The target was the chromophore lyase CpcS/CpeS 1 from Paulinella chromatophora.

Target sequence: MYGYPVTTVFPPVSIEDFLSLSIGHWISLRSQFKCSSIDDNWHSSERGDIKLALGPSDNSNTRNLAISMGSQYAMKLEFFLDGRLQSENCIIGTWQIWPDGSLELSYHDANGNEQCERIWFMKTNLRLRSTVAFNQDGTLRQASFCSEIRRVTKHKL

Starting nanobody, numbered sequentially rather than by an antibody scheme: QLQLVESGGGLVQAGGSMRLSCAASRNIDGYSMGWHRQAPGKQRELVAKINGNFTYYADSVKGRFTISRDNTKNTVYLQMNSLKVEDTAVYYCAALDRETYLRYWGQGTQVTVSS

In silico complex, binder last:
Amino acid sequence: MYGYPVTTVFPPVSIEDFLSLSIGHWISLRSQFKCSSIDDNWHSSERGDIKLALGPSDNSNTRNLAISMGSQYAMKLEFFLDGRLQSENCIIGTWQIWPDGSLELSYHDANGNEQCERIWFMKTNLRLRSTVAFNQDGTLRQASFCSEIRRVTKHKL
Amino acid sequence: QLQLVESGGGLVQAGGSMRLSCAASRNIDGYSMGWHRQAPGKQRELVAKINGNFTYYADSVKGRFTISRDNTKNTVYLQMNSLKVEDTAVYYCAALDRETYLRYWGQGTQVTVSS
Repeated sequence: MYGYPVTTVFPPVSIEDFLSLSIGHWISLRSQFKCSSIDDNWHSSERGDIKLALGPSDNSNTRNLAISMGSQYAMKLEFFLDGRLQSENCIIGTWQIWPDGSLELSYHDANGNEQCERIWFMKTNLRLRSTVAFNQDGTLRQASFCSEIRRVTKHKL
Repeated sequence: QLQLVESGGGLVQAGGSMRLSCAASRNIDGYSMGWHRQAPGKQRELVAKINGNFTYYADSVKGRFTISRDNTKNTVYLQMNSLKVEDTAVYYCAALDRETYLRYWGQGTQVTVSS
């Protein structure tokens, strides 16, 4: 049953276990902070609905994650075992599991802008995410903090 | 504080090659290392980045520039081949701390490509 991870160590210590625990529907609550000097527009908040599923892989050296945000946006991330991160057949960055069990993503988005993310499982059904985006000149453009709460279907067996 | 010192810049003819070096004052394993450049009258731009097994290049330098690093010497290199006049810029070494997201900059080294 999705939303109930198979017996794994918590927090996950491998990319396989991290991605398996990530599968499901998540409600995200994001606060974004722009690092410009524009006072009234420096903060915004948004709510999202994210679906994560494992995608098929023909390569034993990758694990594939399908990401849907609402009905119009879909994305696929491929996690190579050597730490490379791929999207749309292009290596876009790296991933790493840190000793505290967090997943680091360091990548370039579709516009080539540098982004860094860190993701923690606080509980099986609660993730935290920090994201930092940089301008092309290397200065900080935007930071965000997100809590991600798994939608749990109350199904009786 | 992490300190970064660039070297290897200078004058080179178009079509030529040049290697830039960036020496760090301490271990660089916890940093995403990169090179930016600022041409006269333009905004500074990312040229290349190296983080673990990943390298990134701006489209304008792909296939001509190669970033590499030597962790035993705490040094990052930028090999620049097939140089063009439009590569003329001040080149800055940059280090991004992967835990704090603070970026440290060198003072820059001038690269001038003559026709």

All structures and binding changes described here are a computational model's predictions, not experimental observations.

## Round 1: an acid at 53

Asn53→Glu, in the binder's CDR2, was predicted to bind more weakly than the starting design, the first incumbent. The asparagine had hydrogen-bonded to the backbone of target Asp82 and rested against target Arg84. Glutamate found no steady partner, perhaps because it was too long to reproduce that fit.

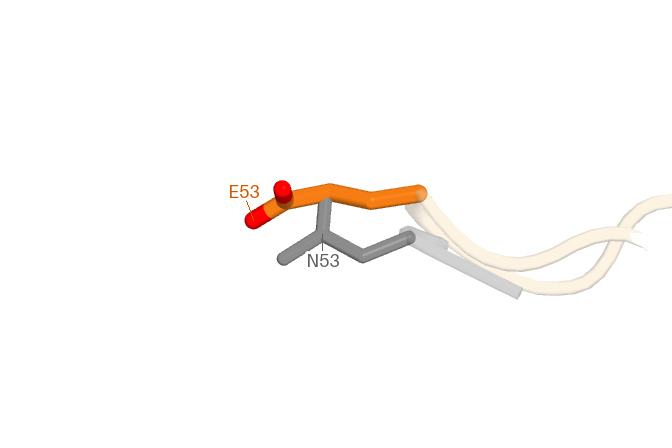
Asn53→Glu, with the old binder overlaid on the new pose, the old side chain gray and the new orange; target residues, blue in other close-ups, are too distant to appear. Here and below, any dashes link polar atoms that lie close in one sampled model; some don't hold up in repeat predictions, and the text doesn't count them.

## Round 2: two lysines and a histidine

Asn53→Lys + Tyr56→His + Arg98→Lys also weakened predicted binding. Histidine preserved the contact with target His108, but Lys53 only grazed target Asp82. In CDR3, Lys98 lost the arginine's hydrogen bond to target Gln96 and salt bridge to target Glu104. No single mutation could be blamed.

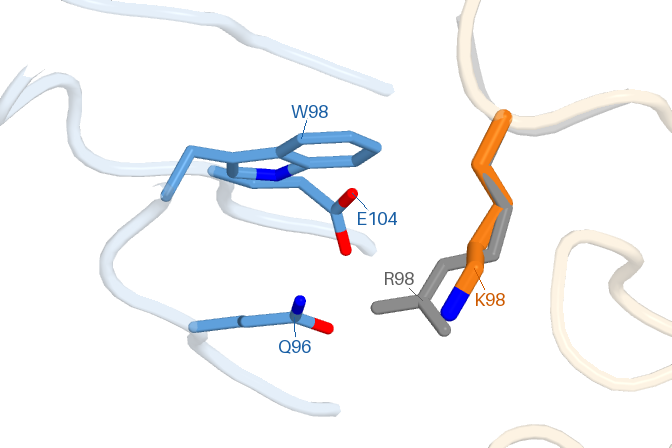
Arg98→Lys with target Gln96, Trp98 and Glu104.

## Round 3: the CDR2 aromatics

With Phe54→His + Tyr56→Thr, the binder was predicted to bind far more weakly. Phe54 had covered target Ile91, Ile92, Gly93, Thr94 and His108, whereas the more polar histidine met only target Gly83 and Thr94. Thr56 scarcely reached target His108, and binder Lys49 lost its hydrogen bond to that residue. Uncovering this patch of strands probably accounted for the loss.

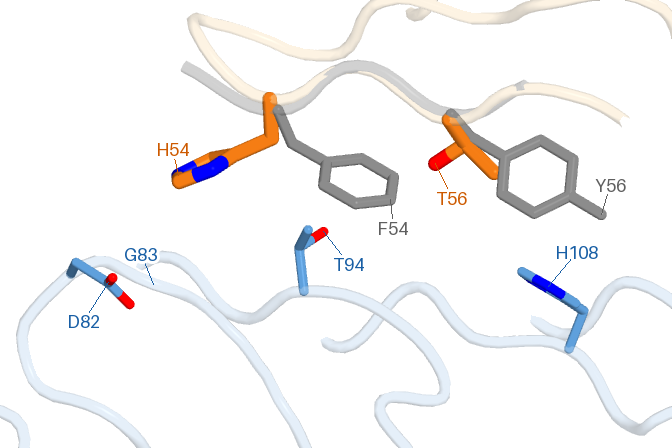
Phe54→His + Tyr56→Thr, old binder overlaid on the new pose, with target Asp82, Gly83, Thr94 and His108.

## Round 4: redistributing rings

Asn53→Tyr + Tyr56→Ser + Arg98→Phe gave much weaker predicted binding. The original residues had engaged target Asp82, Arg84, His108, Gln96 and Glu104. The variant could not be placed reliably, so its contacts offered no explanation, although phenylalanine cannot replace a salt bridge.

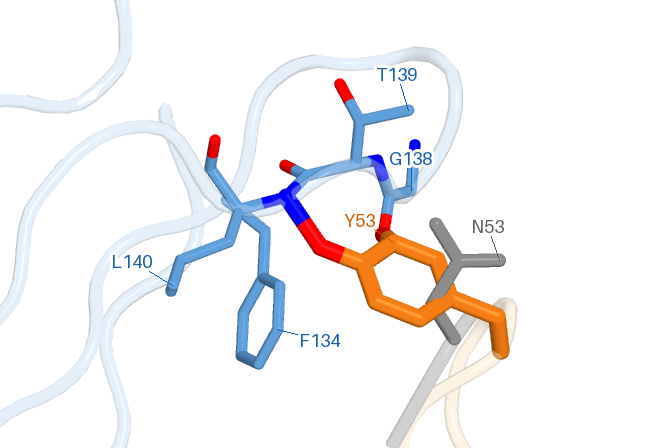
Asn53→Tyr, old binder overlaid on the new pose, with target Phe134, Gly138, Thr139 and Leu140.

## Round 5: positions 55, 57 and 98

Thr55→Glu + Tyr57→Phe + Arg98→Lys was predicted to bind more tightly and became the incumbent. Binder positions 55 and 57 made no steady target contact before or after. Lys98 gave up the hydrogen bond to target Gln96 but this time lay against target Glu104, keeping the salt bridge. These contacts did not readily explain the gain.

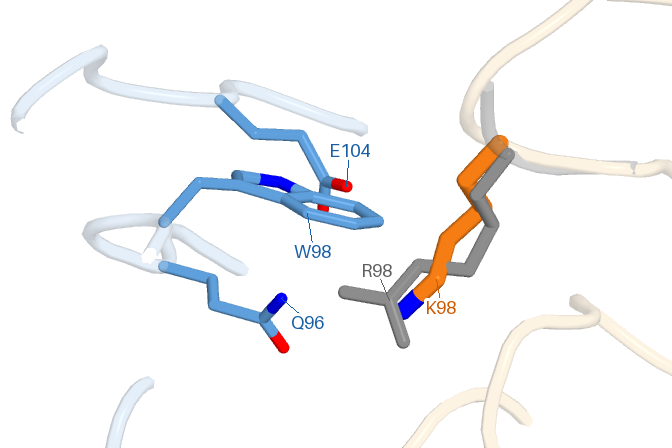
Arg98→Lys beside target Gln96, Trp98 and Glu104.

## Round 6: two amides and an acid

Predicted binding fell sharply with Asn51→Gln + Tyr101→Asp + Arg103→Asn, and no dependable pose emerged. In the incumbent, Asn51 hydrogen-bonded to target Thr94, while Tyr101 lay on target Cys116 and Val132 and bonded to Ser130. Binder Arg103 paired with target Glu114 and the backbone of Gly138. Losing a ring and making CDR3 more negative near target glutamates were plausible causes.

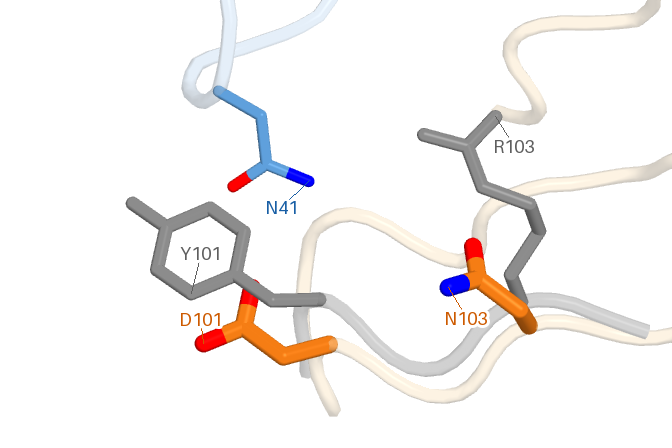
Tyr101→Asp + Arg103→Asn, old binder overlaid on the new pose, with target Asn41.

## Round 7: arginine at 98

Lys98→Arg left predicted binding about the same, and the incumbent kept lysine. Arginine regained the hydrogen bond to target Gln96 and maintained the salt bridge to Glu104. Either cation apparently served, suggesting that the gain in round 5 came from Glu55, Phe57 or both.

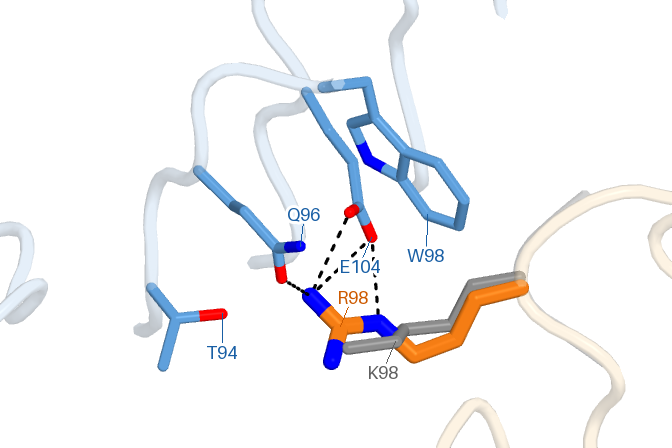
Lys98→Arg with target Thr94, Gln96, Trp98 and Glu104.

## Round 8: an amide at 54

Phe54→Asn alone was predicted to bind far more weakly, with no trustworthy placement on the target. A small polar amide was presumably a poor substitute for the broad nonpolar ring that had covered target Ile91 through Thr94 and His108.

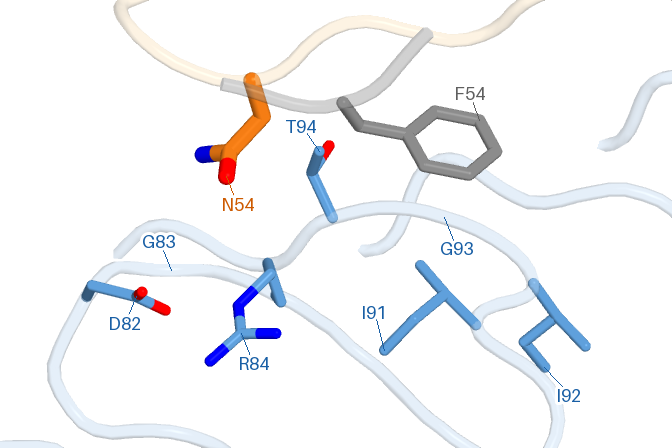
Phe54→Asn with target Asp82 through Arg84 and Ile91 through Thr94.

## Round 9: a longer amide at 51

Asn51→Gln tightened predicted binding and was carried forward. Asparagine had hydrogen-bonded only to target Thr94. Glutamine, one methylene longer, kept that bond, packed against the threonine and bonded to both the side chain and backbone of target Ser106, though these additions need not have caused the gain. The loss in round 6 now pointed to its CDR3 mutations.

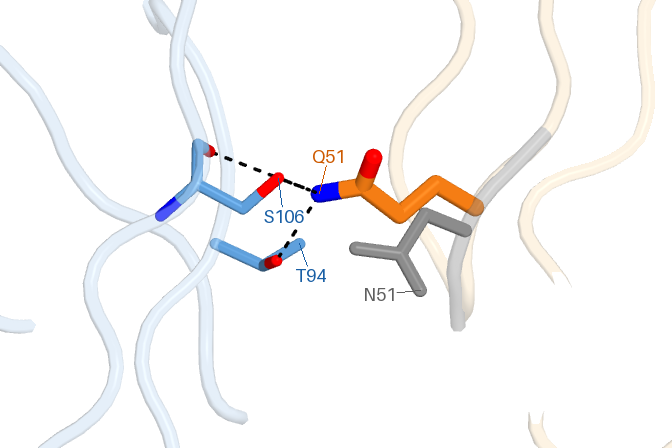
Asn51→Gln with target Thr94 and Ser106.

## Round 10: an acid at 51

Gln51→Asp was predicted to bind about as tightly as the incumbent, which stayed. Aspartate retained only the hydrogen bond to target Thr94, so the bonds to Ser106 seemed dispensable. New contacts may have compensated: binder Lys98 bonded to target Thr94, and binder Gln43 touched target Asp137.

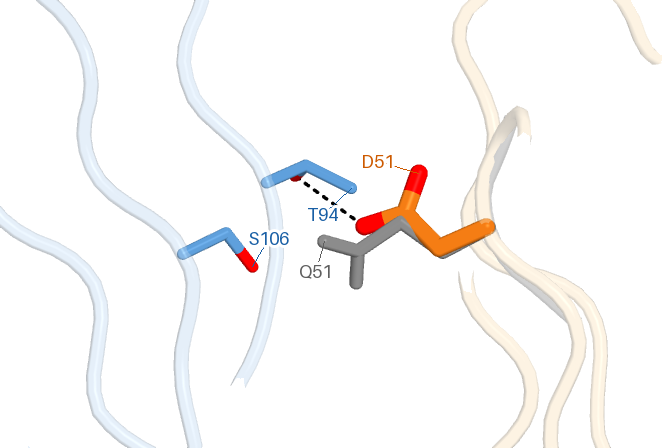
Gln51→Asp with target Thr94 and Ser106.

## Round 11: positions 54 and 96

For Phe54→Ile + Leu96→Gln, the prediction was much weaker binding and an uncertain pose. Isoleucine kept position 54 nonpolar but lacked the flat ring, while glutamine made polar a side chain that had leaned on target Phe134. Either change could have been responsible.

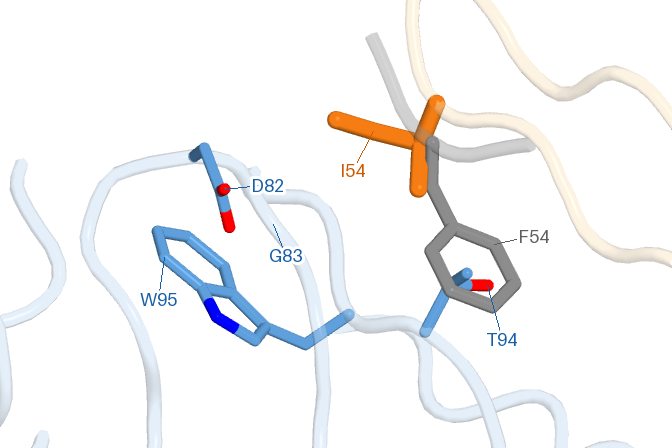
Phe54→Ile, old binder overlaid on the new pose, with target Asp82, Gly83, Thr94 and Trp95.

## Round 12: a leucine and two arginines

Gln51→Leu + Tyr56→Arg + Lys98→Arg was predicted to bind more weakly. Leucine lost the hydrogen bonds to target Thr94 and Ser106 and merely brushed them. Arg56 still contacted target His108, and Arg98 engaged target Gln96, Trp98 and Glu104. In the binder's framework, His36 and Arg44 stopped packing against target Asp137. Since Arg98 had been neutral alone, suspicion fell on positions 51 and 56.

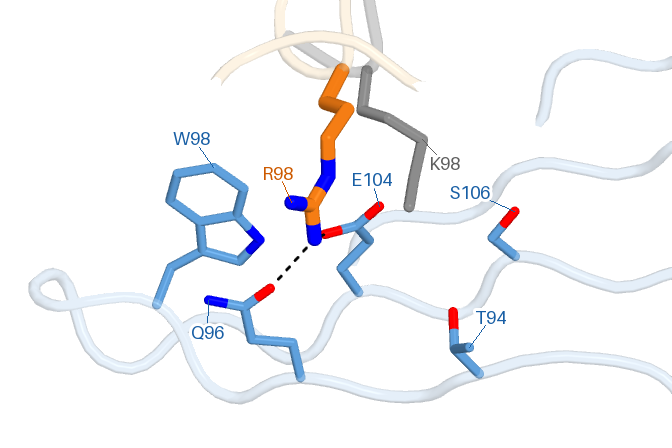
Lys98→Arg with target Thr94, Gln96, Trp98, Glu104 and Ser106.

## Round 13: aspartate and glycine

Weaker binding was also predicted for Gln51→Asp + Asn53→Gly. Asp51 kept a hydrogen bond to target Ser106, but glycine lost the asparagine's hold on target Asp82 and Arg84. Because Asp51 alone had changed little, removing the Asn53 side chain was the likelier cause.

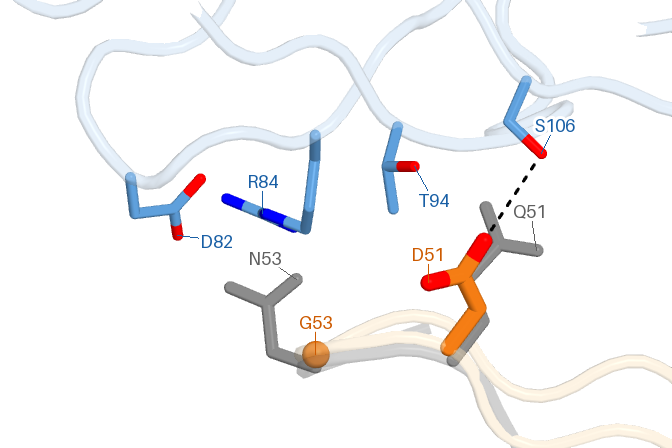
Gln51→Asp + Asn53→Gly with target Asp82, Arg84, Thr94 and Ser106.

## Round 14: positions 101 and 102

Tyr101→Trp + Leu102→Ile was predicted to bind slightly more tightly and became the incumbent. Tyrosine had rested on target Cys116 and Val132, and the larger indole extended across Glu117, Arg118, Ser130 and Thr131 as well. Binder position 102 had no steady target contact with either residue, making wider coverage of these strands a plausible explanation.

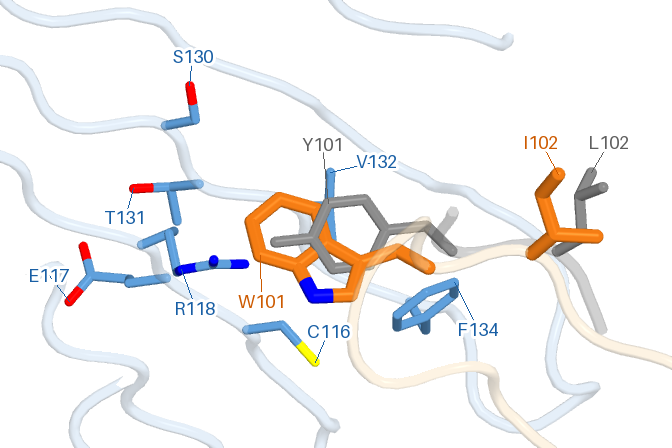
Tyr101→Trp + Leu102→Ile with target Cys116 through Arg118, Ser130 through Val132, and Phe134.

## Round 15: serine at 54

Phe54→Ser greatly weakened predicted binding. Of the ring's target partners, serine kept Gly93 and lost Ile91, Ile92 and His108. Binder Lys49 also let go of target His108, and binder Gln51 lost a bond to target Ser106. The ring may therefore have both buried nonpolar surface and steadied its neighbors.

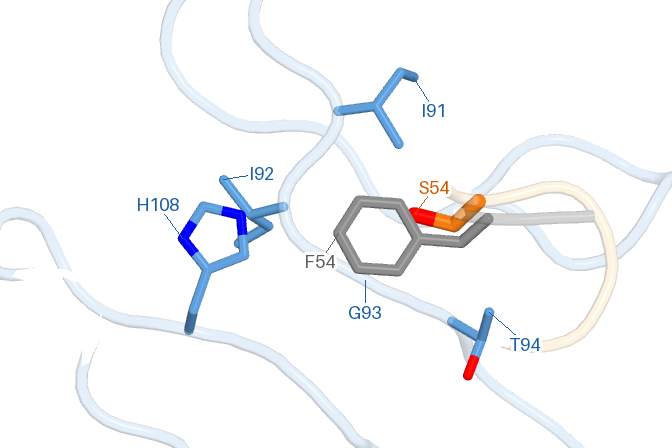
Phe54→Ser with target Ile91 through Thr94 and His108.

## Round 16: two rings in CDR3

Trp101→Phe + Arg103→Tyr was predicted to bind far more weakly. Phenylalanine reached only target Cys116 and Val132. Tyr103 hydrogen-bonded to target Glu114 and touched Phe134 and Gly138, but the arginine's salt bridge and backbone hydrogen bond were gone. Both the smaller footprint and the missing charge may have mattered.

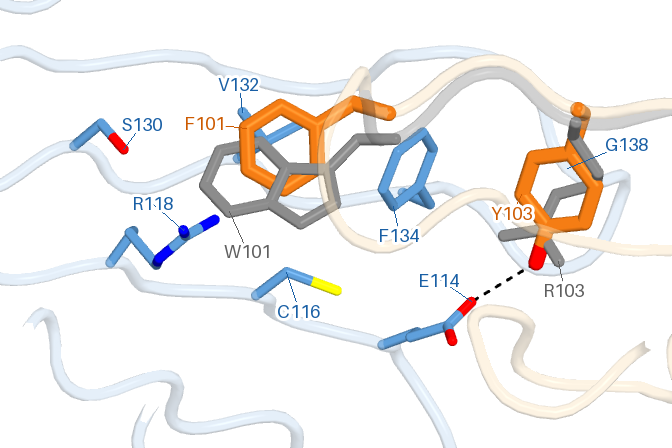
Trp101→Phe + Arg103→Tyr with target residues including Glu114, Cys116, Val132, Phe134 and Gly138.

## Round 17: tyrosine at 101

With Trp101→Tyr, the binder was predicted to bind more weakly. The ring's footprint shrank back to target Cys116 and Val132. Because binder Ile102 remained, this comparison isolated the advantage of tryptophan, most likely its broader surface.

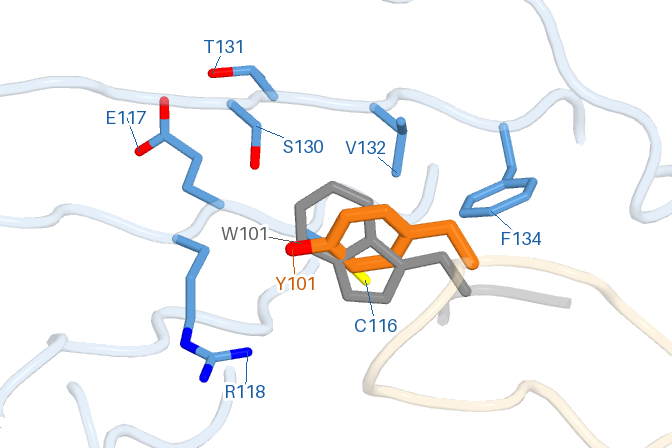
Trp101→Tyr with target Cys116 through Arg118, Ser130 through Val132, and Phe134.

## Round 18: leucine and arginine

Gln51→Leu + Lys98→Arg made little difference to predicted binding and was not adopted. Leucine packed against target Thr94 without glutamine's hydrogen bonds, while arginine kept the salt bridge to target Glu104 and added contacts with Gln96 and Trp98. Hydrogen bonding alone thus did not explain the preferences at position 51. Arg56 became the main suspect in round 12, although the incumbent had since changed.

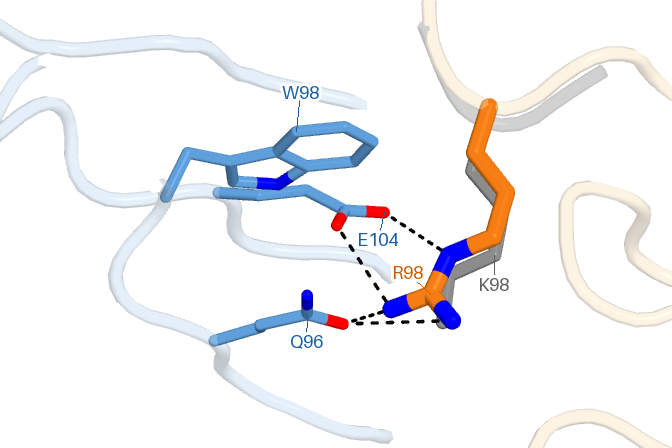
Lys98→Arg with target Gln96, Trp98 and Glu104.

## Round 19: leucine and phenylalanine

Gln51→Leu + Glu99→Phe was predicted to bind much more weakly. Leucine again lay against target Thr94, and phenylalanine touched target Trp98 as glutamate had. Elsewhere, binder Asn53 lost its contacts with target Asp82 and Arg84. Leucine's tolerance in the previous round implicated Phe99, though its own contacts did not show why.

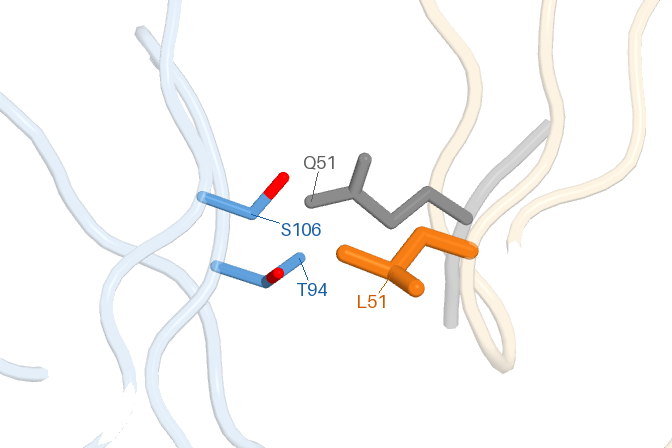
Gln51→Leu with target Thr94 and Ser106.

## What the predictions favored

The best design was the incumbent from round 14, carrying Asn51→Gln + Thr55→Glu + Tyr57→Phe + Arg98→Lys + Tyr101→Trp + Leu102→Ile. It was predicted to bind far more tightly than the starting nanobody, with a confidently modelled interface.

Final sequence: QLQLVESGGGLVQAGGSMRLSCAASRNIDGYSMGWHRQAPGKQRELVAKIQGNFEYFADSVKGRFTISRDNTKNTVYLQMNSLKVEDTAVYYCAALDKETWIRYWGQGTQVTVSS

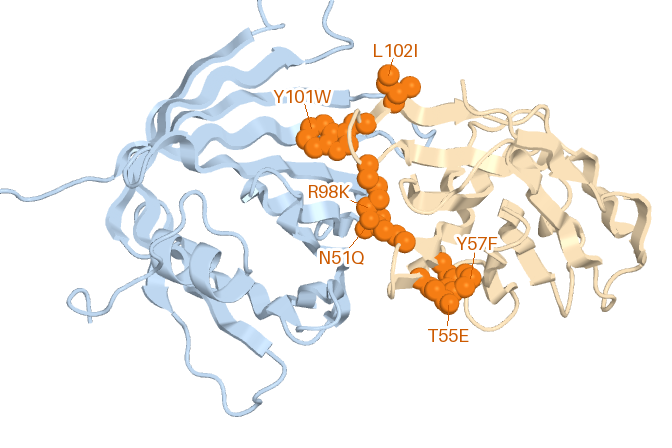
The final complex, with the target pale blue, the binder pale orange and the mutated side chains as orange spheres.

The predictions favored two broad rings on the target's strands: binder Phe54 over target Ile91, Ile92, Gly93 and His108, and binder Trp101 across the patch around target Cys116 and Val132. They also favored keeping cations opposite the target's glutamates, with binder Lys49 and Arg103 facing Glu114 and either lysine or arginine at 98 facing Glu104. In CDR2, Asn53 suited target Asp82 and Arg84, and Tyr56 suited target His108. Position 51 preferred glutamine to asparagine but accepted aspartate or leucine in some settings. Glu55 and Phe57 appeared useful as a pair, despite making no steady target contact.

The clearest things to avoid were a small polar residue at binder position 54, a smaller ring at 101 and replacement of Asn53. Replacing Tyr56, Leu96, Glu99 or Arg103 also accompanied weaker predicted binding, but each was changed only alongside other mutations, so those cautions were less certain.